Fitting a helical minibinder to a START domain protein

How does a small protein cover nonpolar side chains when they lie among charges, histidines and exposed backbone, all of which need partners once water is displaced? That is the chemical problem at our site, on a START domain-containing protein from Agaricomycetes.

Here is the target: MASRDNSLTERRNSAASVDQIKLNEAHPPKQNAIEAFNVILPTIKKEILKSRAHWDKHEPRMWARASKLSDDELTAFTIENDLVEVRSAPTSYGYIVFGKIRIPAVNDEEGEGFVHVRIHDPPNRGNADVIFHSLFTDEIRDDPDLPPVNYRAIQTVDKPLEFFNE

We begin with a two-helix binder of 65 residues: QSFEQFAKLNFNIILLLFDAMKEVDESEDLSEEDKERVIRALFEAVRAIDEAKRENQYVFKVQYQ

In silico complex, binder last:
Amino acid sequence: MASRDNSLTERRNSAASVDQIKLNEAHPPKQNAIEAFNVILPTIKKEILKSRAHWDKHEPRMWARASKLSDDELTAFTIENDLVEVRSAPTSYGYIVFGKIRIPAVNDEEGEGFVHVRIHDPPNRGNADVIFHSLFTDEIRDDPDLPPVNYRAIQTVDKPLEFFNE
Amino acid sequence: QSFEQFAKLNFNIILLLFDAMKEVDESEDLSEEDKERVIRALFEAVRAIDEAKRENQYVFKVQYQ
Repeated sequence: MASRDNSLTERRNSAASVDQIKLNEAHPPKQNAIEAFNVILPTIKKEILKSRAHWDKHEPRMWARASKLSDDELTAFTIENDLVEVRSAPTSYGYIVFGKIRIPAVNDEEGEGFVHVRIHDPPNRGNADVIFHSLFTDEIRDDPDLPPVNYRAIQTVDKPLEFFNE
Repeated sequence: QSFEQFAKLNFNIILLLFDAMKEVDESEDLSEEDKERVIRALFEAVRAIDEAKRENQYVFKVQYQ
């Protein structure tokens, strides 16, 4: 009789913590990831353009490495050629999947450029669409207790694909 | 206080919504039509939370930089 309340509490505690998400190691995409990213690719492109349009009206410009690129140049990537790494974790309903996607038109003094994205791949793909979650924005801080001094949406090749809450 | 702390809280809410999707999907009392309707509404809640999070990130950037 009293165990009902304990069961509800235990279920909430075990199910609802970002600290319990267990990402696998980064690896090249397999067929399931390629399919999921292809489903959501138009949305990824739209969100990149929306991010540049909103954020880069003011300094610091998180898309500075793409400042001279047209919308078409910035989004001229494909999943087959440009999704270079993924990491995934199971959730209570499908998978969250992180992807590292090359932007082919970016190659400057910092080398190639990549975006990191998070998507949700629910278990019933036929009736439920892959869901776009977020683009990673790296916040550059001189002091962890102070506001960022810079923001970067385009990552270098050396930036590992890591979990992000954004 | 920081955007990262805010984003972490919102992601935890999204994980709770995934729990709700699982419970709906596993229900023996709901028709398949009802399950799809409720799960679709939960997907829209997730999308709204992520969109609001991104809009708050912009506000954080503008106000504190």

Every effect we discuss reflects how a predictive model rates the interface, so structures and outcomes alike are computed rather than measured. Each variant is made from, and compared with, the best design so far, which we call the parent sequence.

1. We start in the binder's first helix with F18L. The phenylalanine rests against target T91 and H120. The variant scores level with the parent sequence, which we keep. Leucine reaches the same two residues, suggesting that a sizeable aliphatic side chain can stand in for the ring.

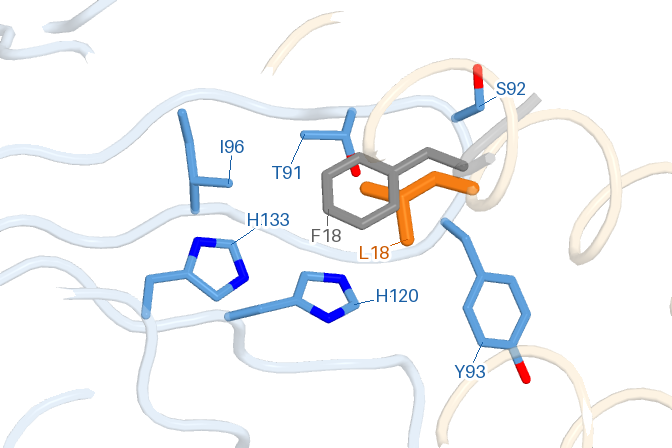
F18L near target T91, I96 and H120, with the old side chain gray, the new one orange and target residues blue. Throughout, dashed lines are the polar contacts of just the one model drawn; only those that persist from model to model count as bonds in the text.

2. R54E reverses a charge in the second helix, where the arginine pairs with target E47, touches F132 and hydrogen-bonds to the H133 backbone. This substitution is predicted to stabilize the complex, and we carry it forward. The glutamate itself sits near the like charge of target E47, but binder R47 takes over the contacts with E47 and F132. The benefit may therefore come from removing the arginine more than from adding an acid.

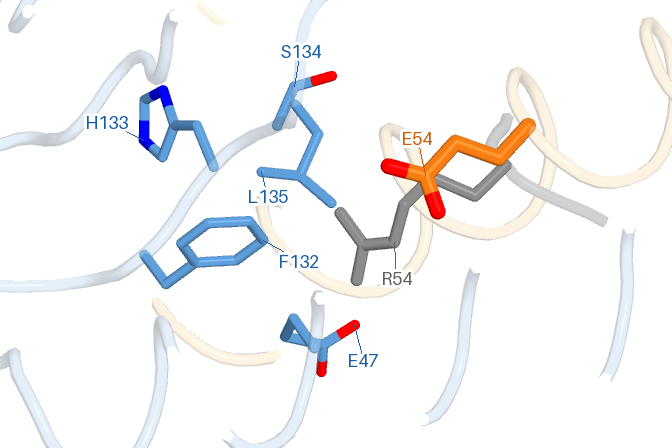
R54E beside target E47, F132 and H133.

3. F18Y adds a hydroxyl to the binder ring that now lies against target T91, I96, H120 and H133. It scores below the parent sequence. Tyrosine gains a hydrogen bond to target H133 but loses I96, so the new bond probably does not repay the disturbed nonpolar packing.

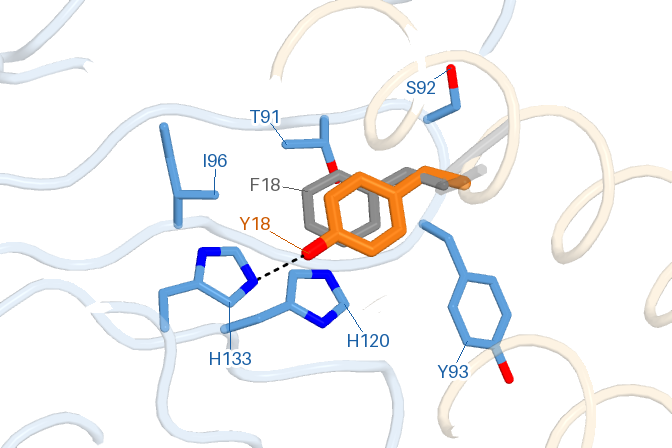
F18Y among target T91, I96, H120 and H133.

4. K8R and F11L come together in the first helix. The lysine touches target V18, while the phenylalanine spans V18, I96, R118 and F163. Predicted stability is essentially unchanged, and we adopt neither. Arginine adds a salt bridge to target D19 and a contact with N165; leucine keeps three partners but gives up I96. The two could be individually neutral, or they could cancel.

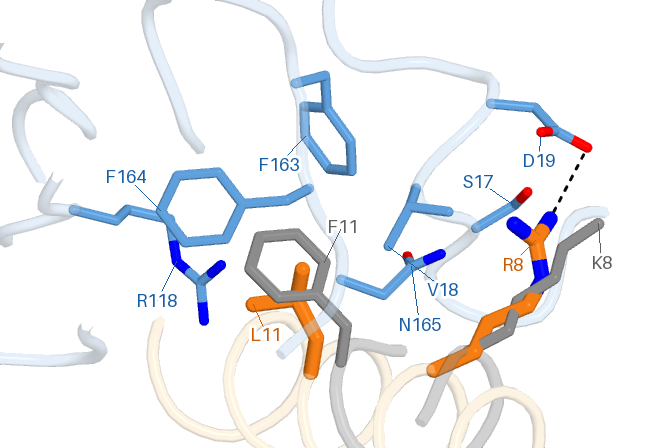
K8R and F11L with target V18, D19, R118 and F163.

5. In the second helix, F43K replaces a ring nestled against target Y93, P122 and I131. The substitution is predicted to destabilize the complex. Lysine keeps I131 and hydrogen-bonds to the target's D129 backbone, but leaves Y93 and P122. Lost packing, or the cost of partly burying a charge, may outweigh that bond.

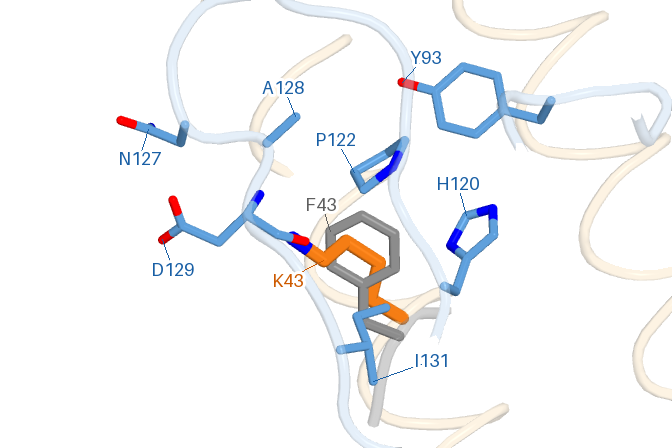
F43K near target Y93, P122, D129 and I131.

6. Now take E36R, F43Q and E54N, all in the second helix. Binder E36 has no lasting partner, F43 touches target Y93, P122 and I131, and binder E54 lies near target E47. This variant scores above the parent sequence and replaces it. Arginine reaches target N127, glutamine meets A128 and I131 while bonding to the D129 backbone, and asparagine grazes S134. Binder R40 also forms a salt bridge with target D129. Shedding two acids plausibly suits these acidic target residues, though we cannot credit any one substitution from this variant alone.

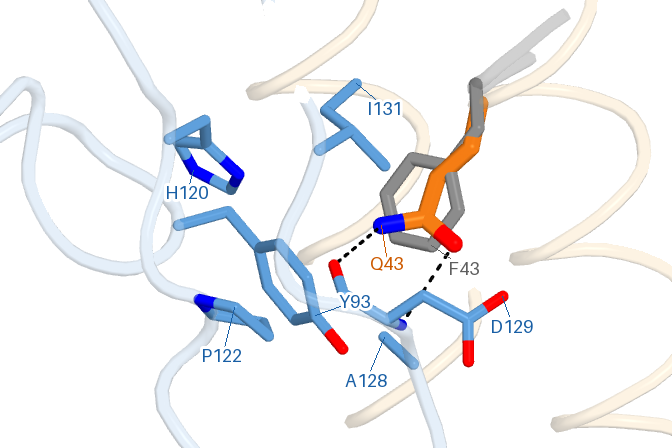
F43Q with target Y93, A128, D129 and I131.

7. A7Y and K22G alter the first helix, where the alanine touches target N165 and the lysine touches S92. Together they are predicted to stabilize the complex, and both enter the parent sequence. Tyrosine covers N165 and E166 at the target's C-terminus, while glycine only brushes S92 and Y93. Binder D19 settles against target S92, and binder F11 adds target I21 and N165. The larger ring, the extra room beside the target loop, or both could be responsible.

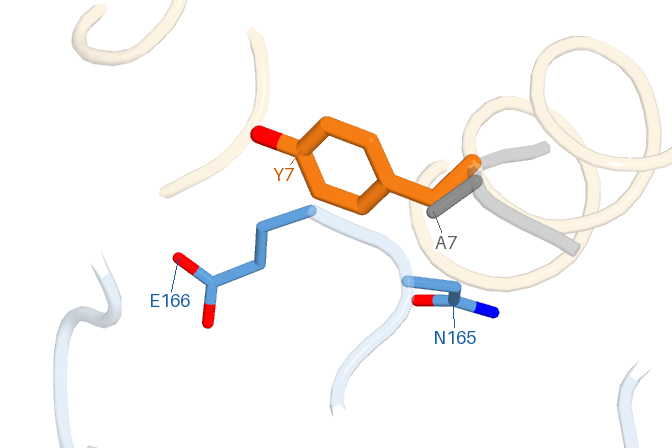
A7Y beside target N165 and E166.

8. F18V puts a short, branched side chain where the binder's ring meets target T91, I96 and H120. The result falls far below the parent sequence. Valine retains T91 and H120 but misses I96, and the binder shifts on the target. Since leucine is tolerated in the starting design, reach may matter more than aromaticity; valine is also a poorer helix former.

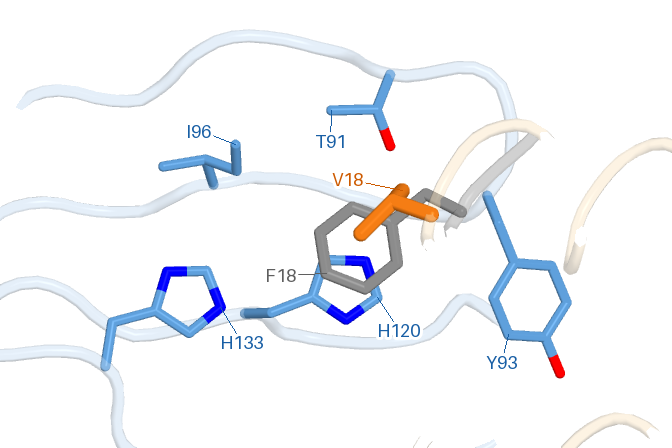
F18V facing target T91, I96 and H120.

9. G22M, V46L and Y58S involve both helices. The glycine skims target S92 and Y93, the valine contacts I131, and the tyrosine lies against W55 and H58. This combination is predicted to destabilize the complex severely. Methionine reaches S92, leucine makes only glancing contact with I131 and H133, and serine keeps W55 while trading H58 for a hydrogen bond to target H54. Poorer packing along the second helix is one possible cause, but the three effects are entangled.

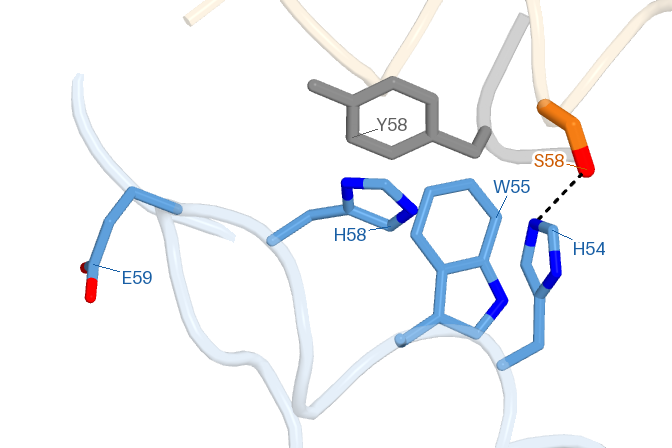
Y58S near target H54, W55 and H58.

10. Here K8R appears alone, replacing a first-helix lysine that now scarcely reaches target N165. The prediction hardly moves, so lysine stays. Arginine contacts target V18 and forms a salt bridge with target D19. Such a pair may offer little beyond what both charges already get from water.

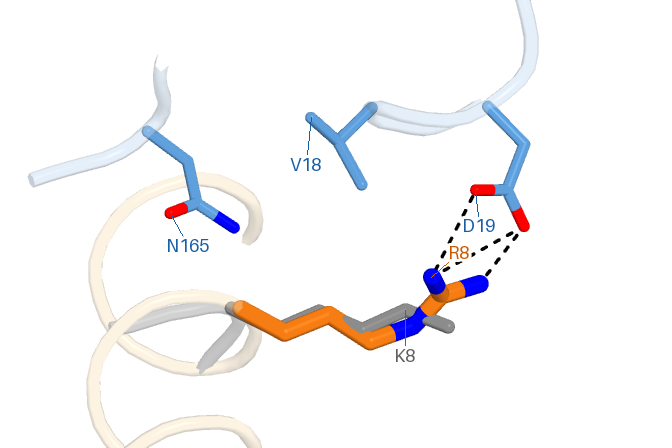
K8R with target V18, D19 and N165.

11. G22P and E23T change neighbors in the first helix. The glycine lightly touches target S92 and Y93, as the glutamate does target L8. The variant scores far below the parent sequence. Proline presses on Y93, threonine finds no stable partner, and the binder changes position, with its R40 losing hydrogen bonds to the target backbone at G126 and N127. Proline lacks the amide hydrogen a helix uses, making it the likelier cause, although it is not tested alone.

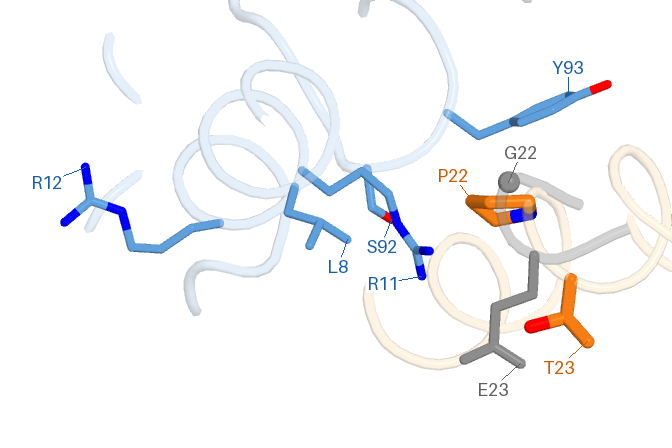
G22P and E23T near target L8, R12, S92 and Y93.

12. N54E returns glutamate to a second-helix position where asparagine now hydrogen-bonds to the target's H133 backbone. A large destabilization is predicted. Glutamate merely skirts target W55, H133, S134 and L135, the bond disappears, and the binder shifts. An amide can donate a hydrogen bond where a carboxylate cannot, which may explain the preference. In this light, glutamate in variant 2 looks like an improvement only relative to arginine, in that earlier setting.

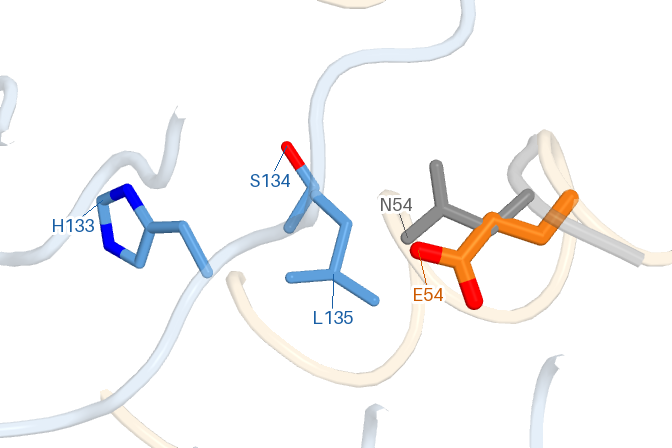
N54E by target H133, S134 and L135, with the old binder laid onto the new pose.

13. Consider F18A, Q43E and K53E together. Binder F18 contacts target T91, I96 and H120, and the glutamine bonds to the D129 backbone. The second-helix lysine, though close to target R118, bonds to S134 and the backbones of H133 and E166. The trio scores far below the parent sequence. Alanine hardly reaches the target, binder E43 faces the like charge of target D129, and binder E53 touches target E166 without the lysine's hydrogen bonds. Lost packing, lost donors and repulsion could all contribute.

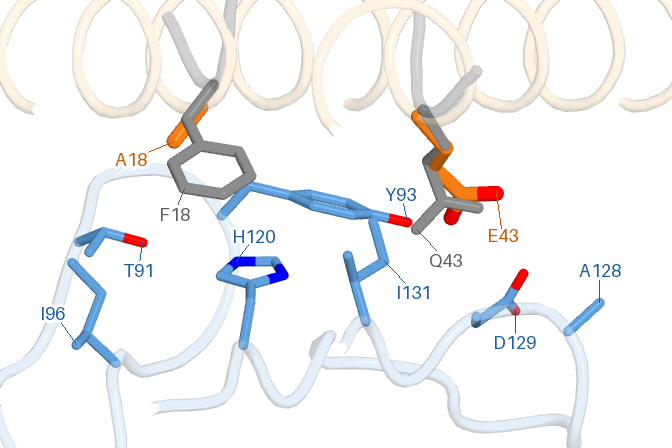
F18A and Q43E with target T91, H120, D129 and I131.

14. This variant combines K8T, F18V and N54S. The lysine grazes target N165, the ring meets T91, I96 and H120, and the asparagine bonds to the H133 backbone. The set is predicted to destabilize the complex. Threonine gains a hydrogen bond to N165, but valine exchanges I96 for target Y93 and serine has no persistent contact. Those losses probably dominate, although the contacts do not explain why the penalty is milder than for F18V alone.

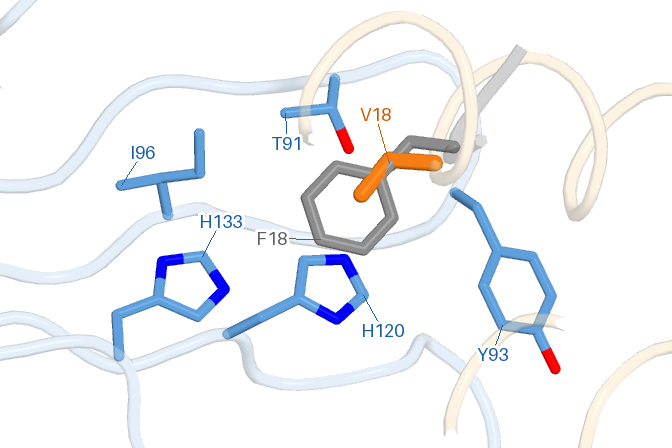
F18V among target T91, Y93, I96 and H120.

15. D50G removes a second-helix side chain that both touches and hydrogen-bonds to target H133. It scores below the parent sequence. Glycine makes no steady contact, and binder K53 also loses its bond to the H133 backbone. The aspartate may organize a small polar network, and glycine may loosen the helix here too.

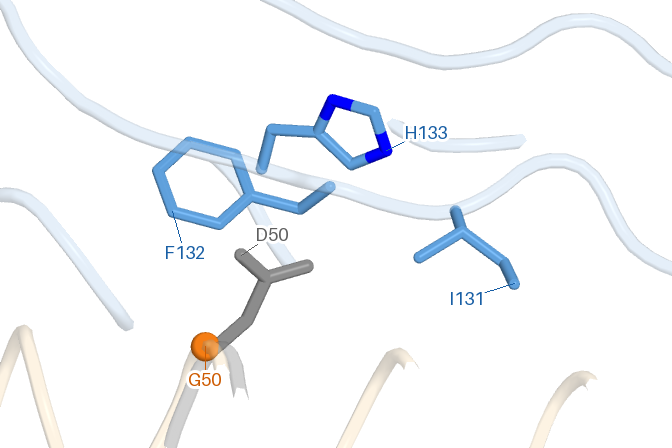
D50G beside target I131, F132 and H133.

16. N12R lengthens a first-helix residue that only just reaches target V18. The variant scores on a par with the parent sequence and is not retained. Arginine makes the same marginal contact, suggesting that this position now contributes little.

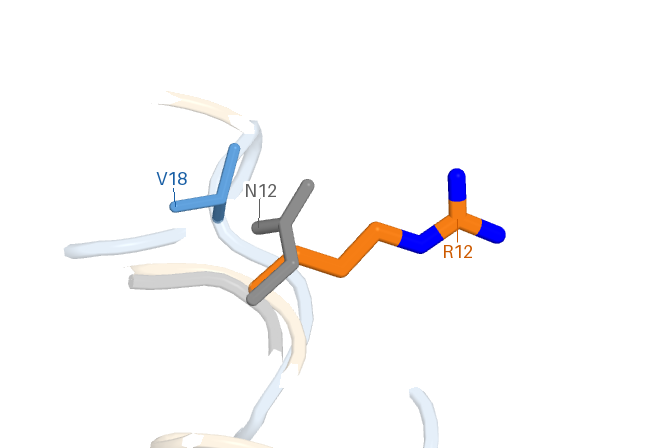
N12R next to target V18.

17. F18Y, Q43L and Q57K address three patches. The phenylalanine sits on target T91, I96 and H120; the first glutamine touches A128 and I131 and bonds to the D129 backbone; the other, farther along the second helix, bonds to W55 and T137. The complex is predicted to be greatly destabilized. Tyrosine bonds to target H120 and H133 but loses I96, leucine gives up D129, and lysine switches to S134, the L135 backbone and a salt bridge with E166. The new polar contacts apparently cannot replace the old interactions, and variant 3 suggests that tyrosine bears part of the cost.

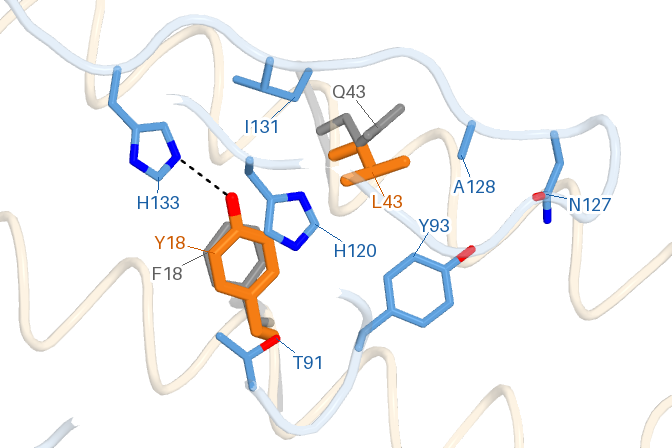
F18Y and Q43L with target H120, A128, I131 and H133.

18. F11V shrinks a first-helix residue surrounded by target V18, I21, I96, R118, F163 and N165. This variant scores far below the parent sequence. Valine keeps only V18, and binder Y7 and D50 lose interactions as well. Valine is probably too short to span this patch, much of which leucine still reaches in variant 4.

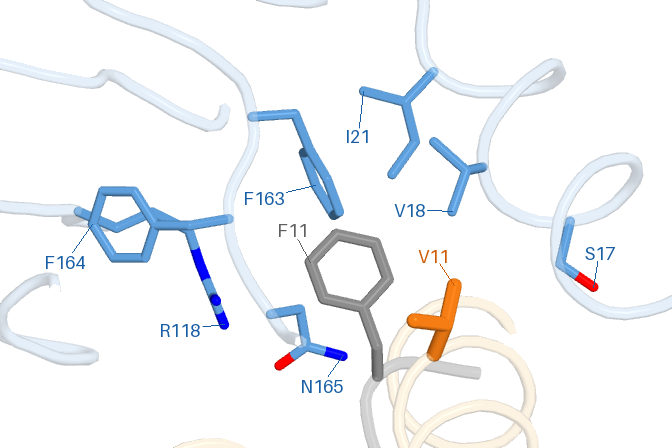
F11V among target V18, I21, R118, F163 and N165.

The best design overall is therefore variant 7, which differs from the start by A7Y, K22G, E36R, F43Q and R54N. It scores far above the starting design, and its interface is predicted with confidence.

Its sequence is: QSFEQFYKLNFNIILLLFDAMGEVDESEDLSEEDKRRVIRALQEAVRAIDEAKNENQYVFKVQYQ

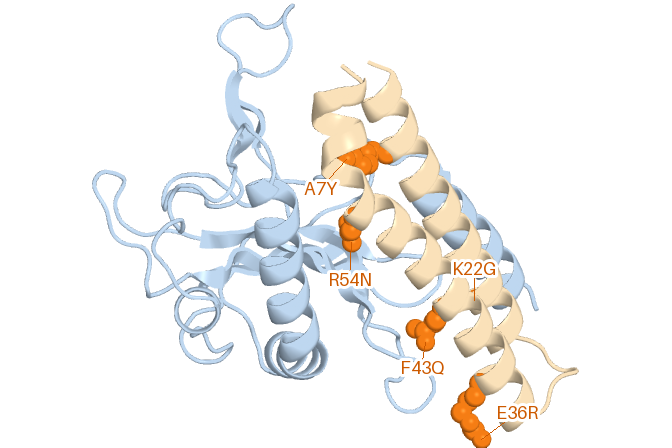
The whole final complex, with the target pale blue, the binder pale orange and side chains that differ from the start as orange spheres.

So what does this target want from a binder? On the first helix, the predictions favor two large nonpolar anchors: binder F11 against the patch around target V18, I96 and F163, and binder F18 against target T91, I96 and H120. Leucine appears tolerable at either in early designs, though at position 11 it is seen only alongside K8R. Binder Y7, by the target's C-terminus, and G22, by its S92 loop, are favored as a pair.

On the second helix, the predictions favor well-placed polar groups. Binder D50, K53 and N54 hydrogen-bond around target H133, with single substitutions supporting the aspartate and the asparagine. Binder R36, R40, Q43 and R47 offer positive charges and donors to the target loop from G126 to D129. Farther along, binder Q57, Y58, K61 and V62 gather around target W55, although their separate contributions are untested.

The predictions argue against valine at either anchor, tyrosine at binder position 18, lysine at 43, glycine at 50, an acid in place of N54 and, probably, proline at 22. Arginine at 8 or 12 brings no computed gain. Above all, they favor keeping the nonpolar patches filled and the existing hydrogen bonds around target H133 intact.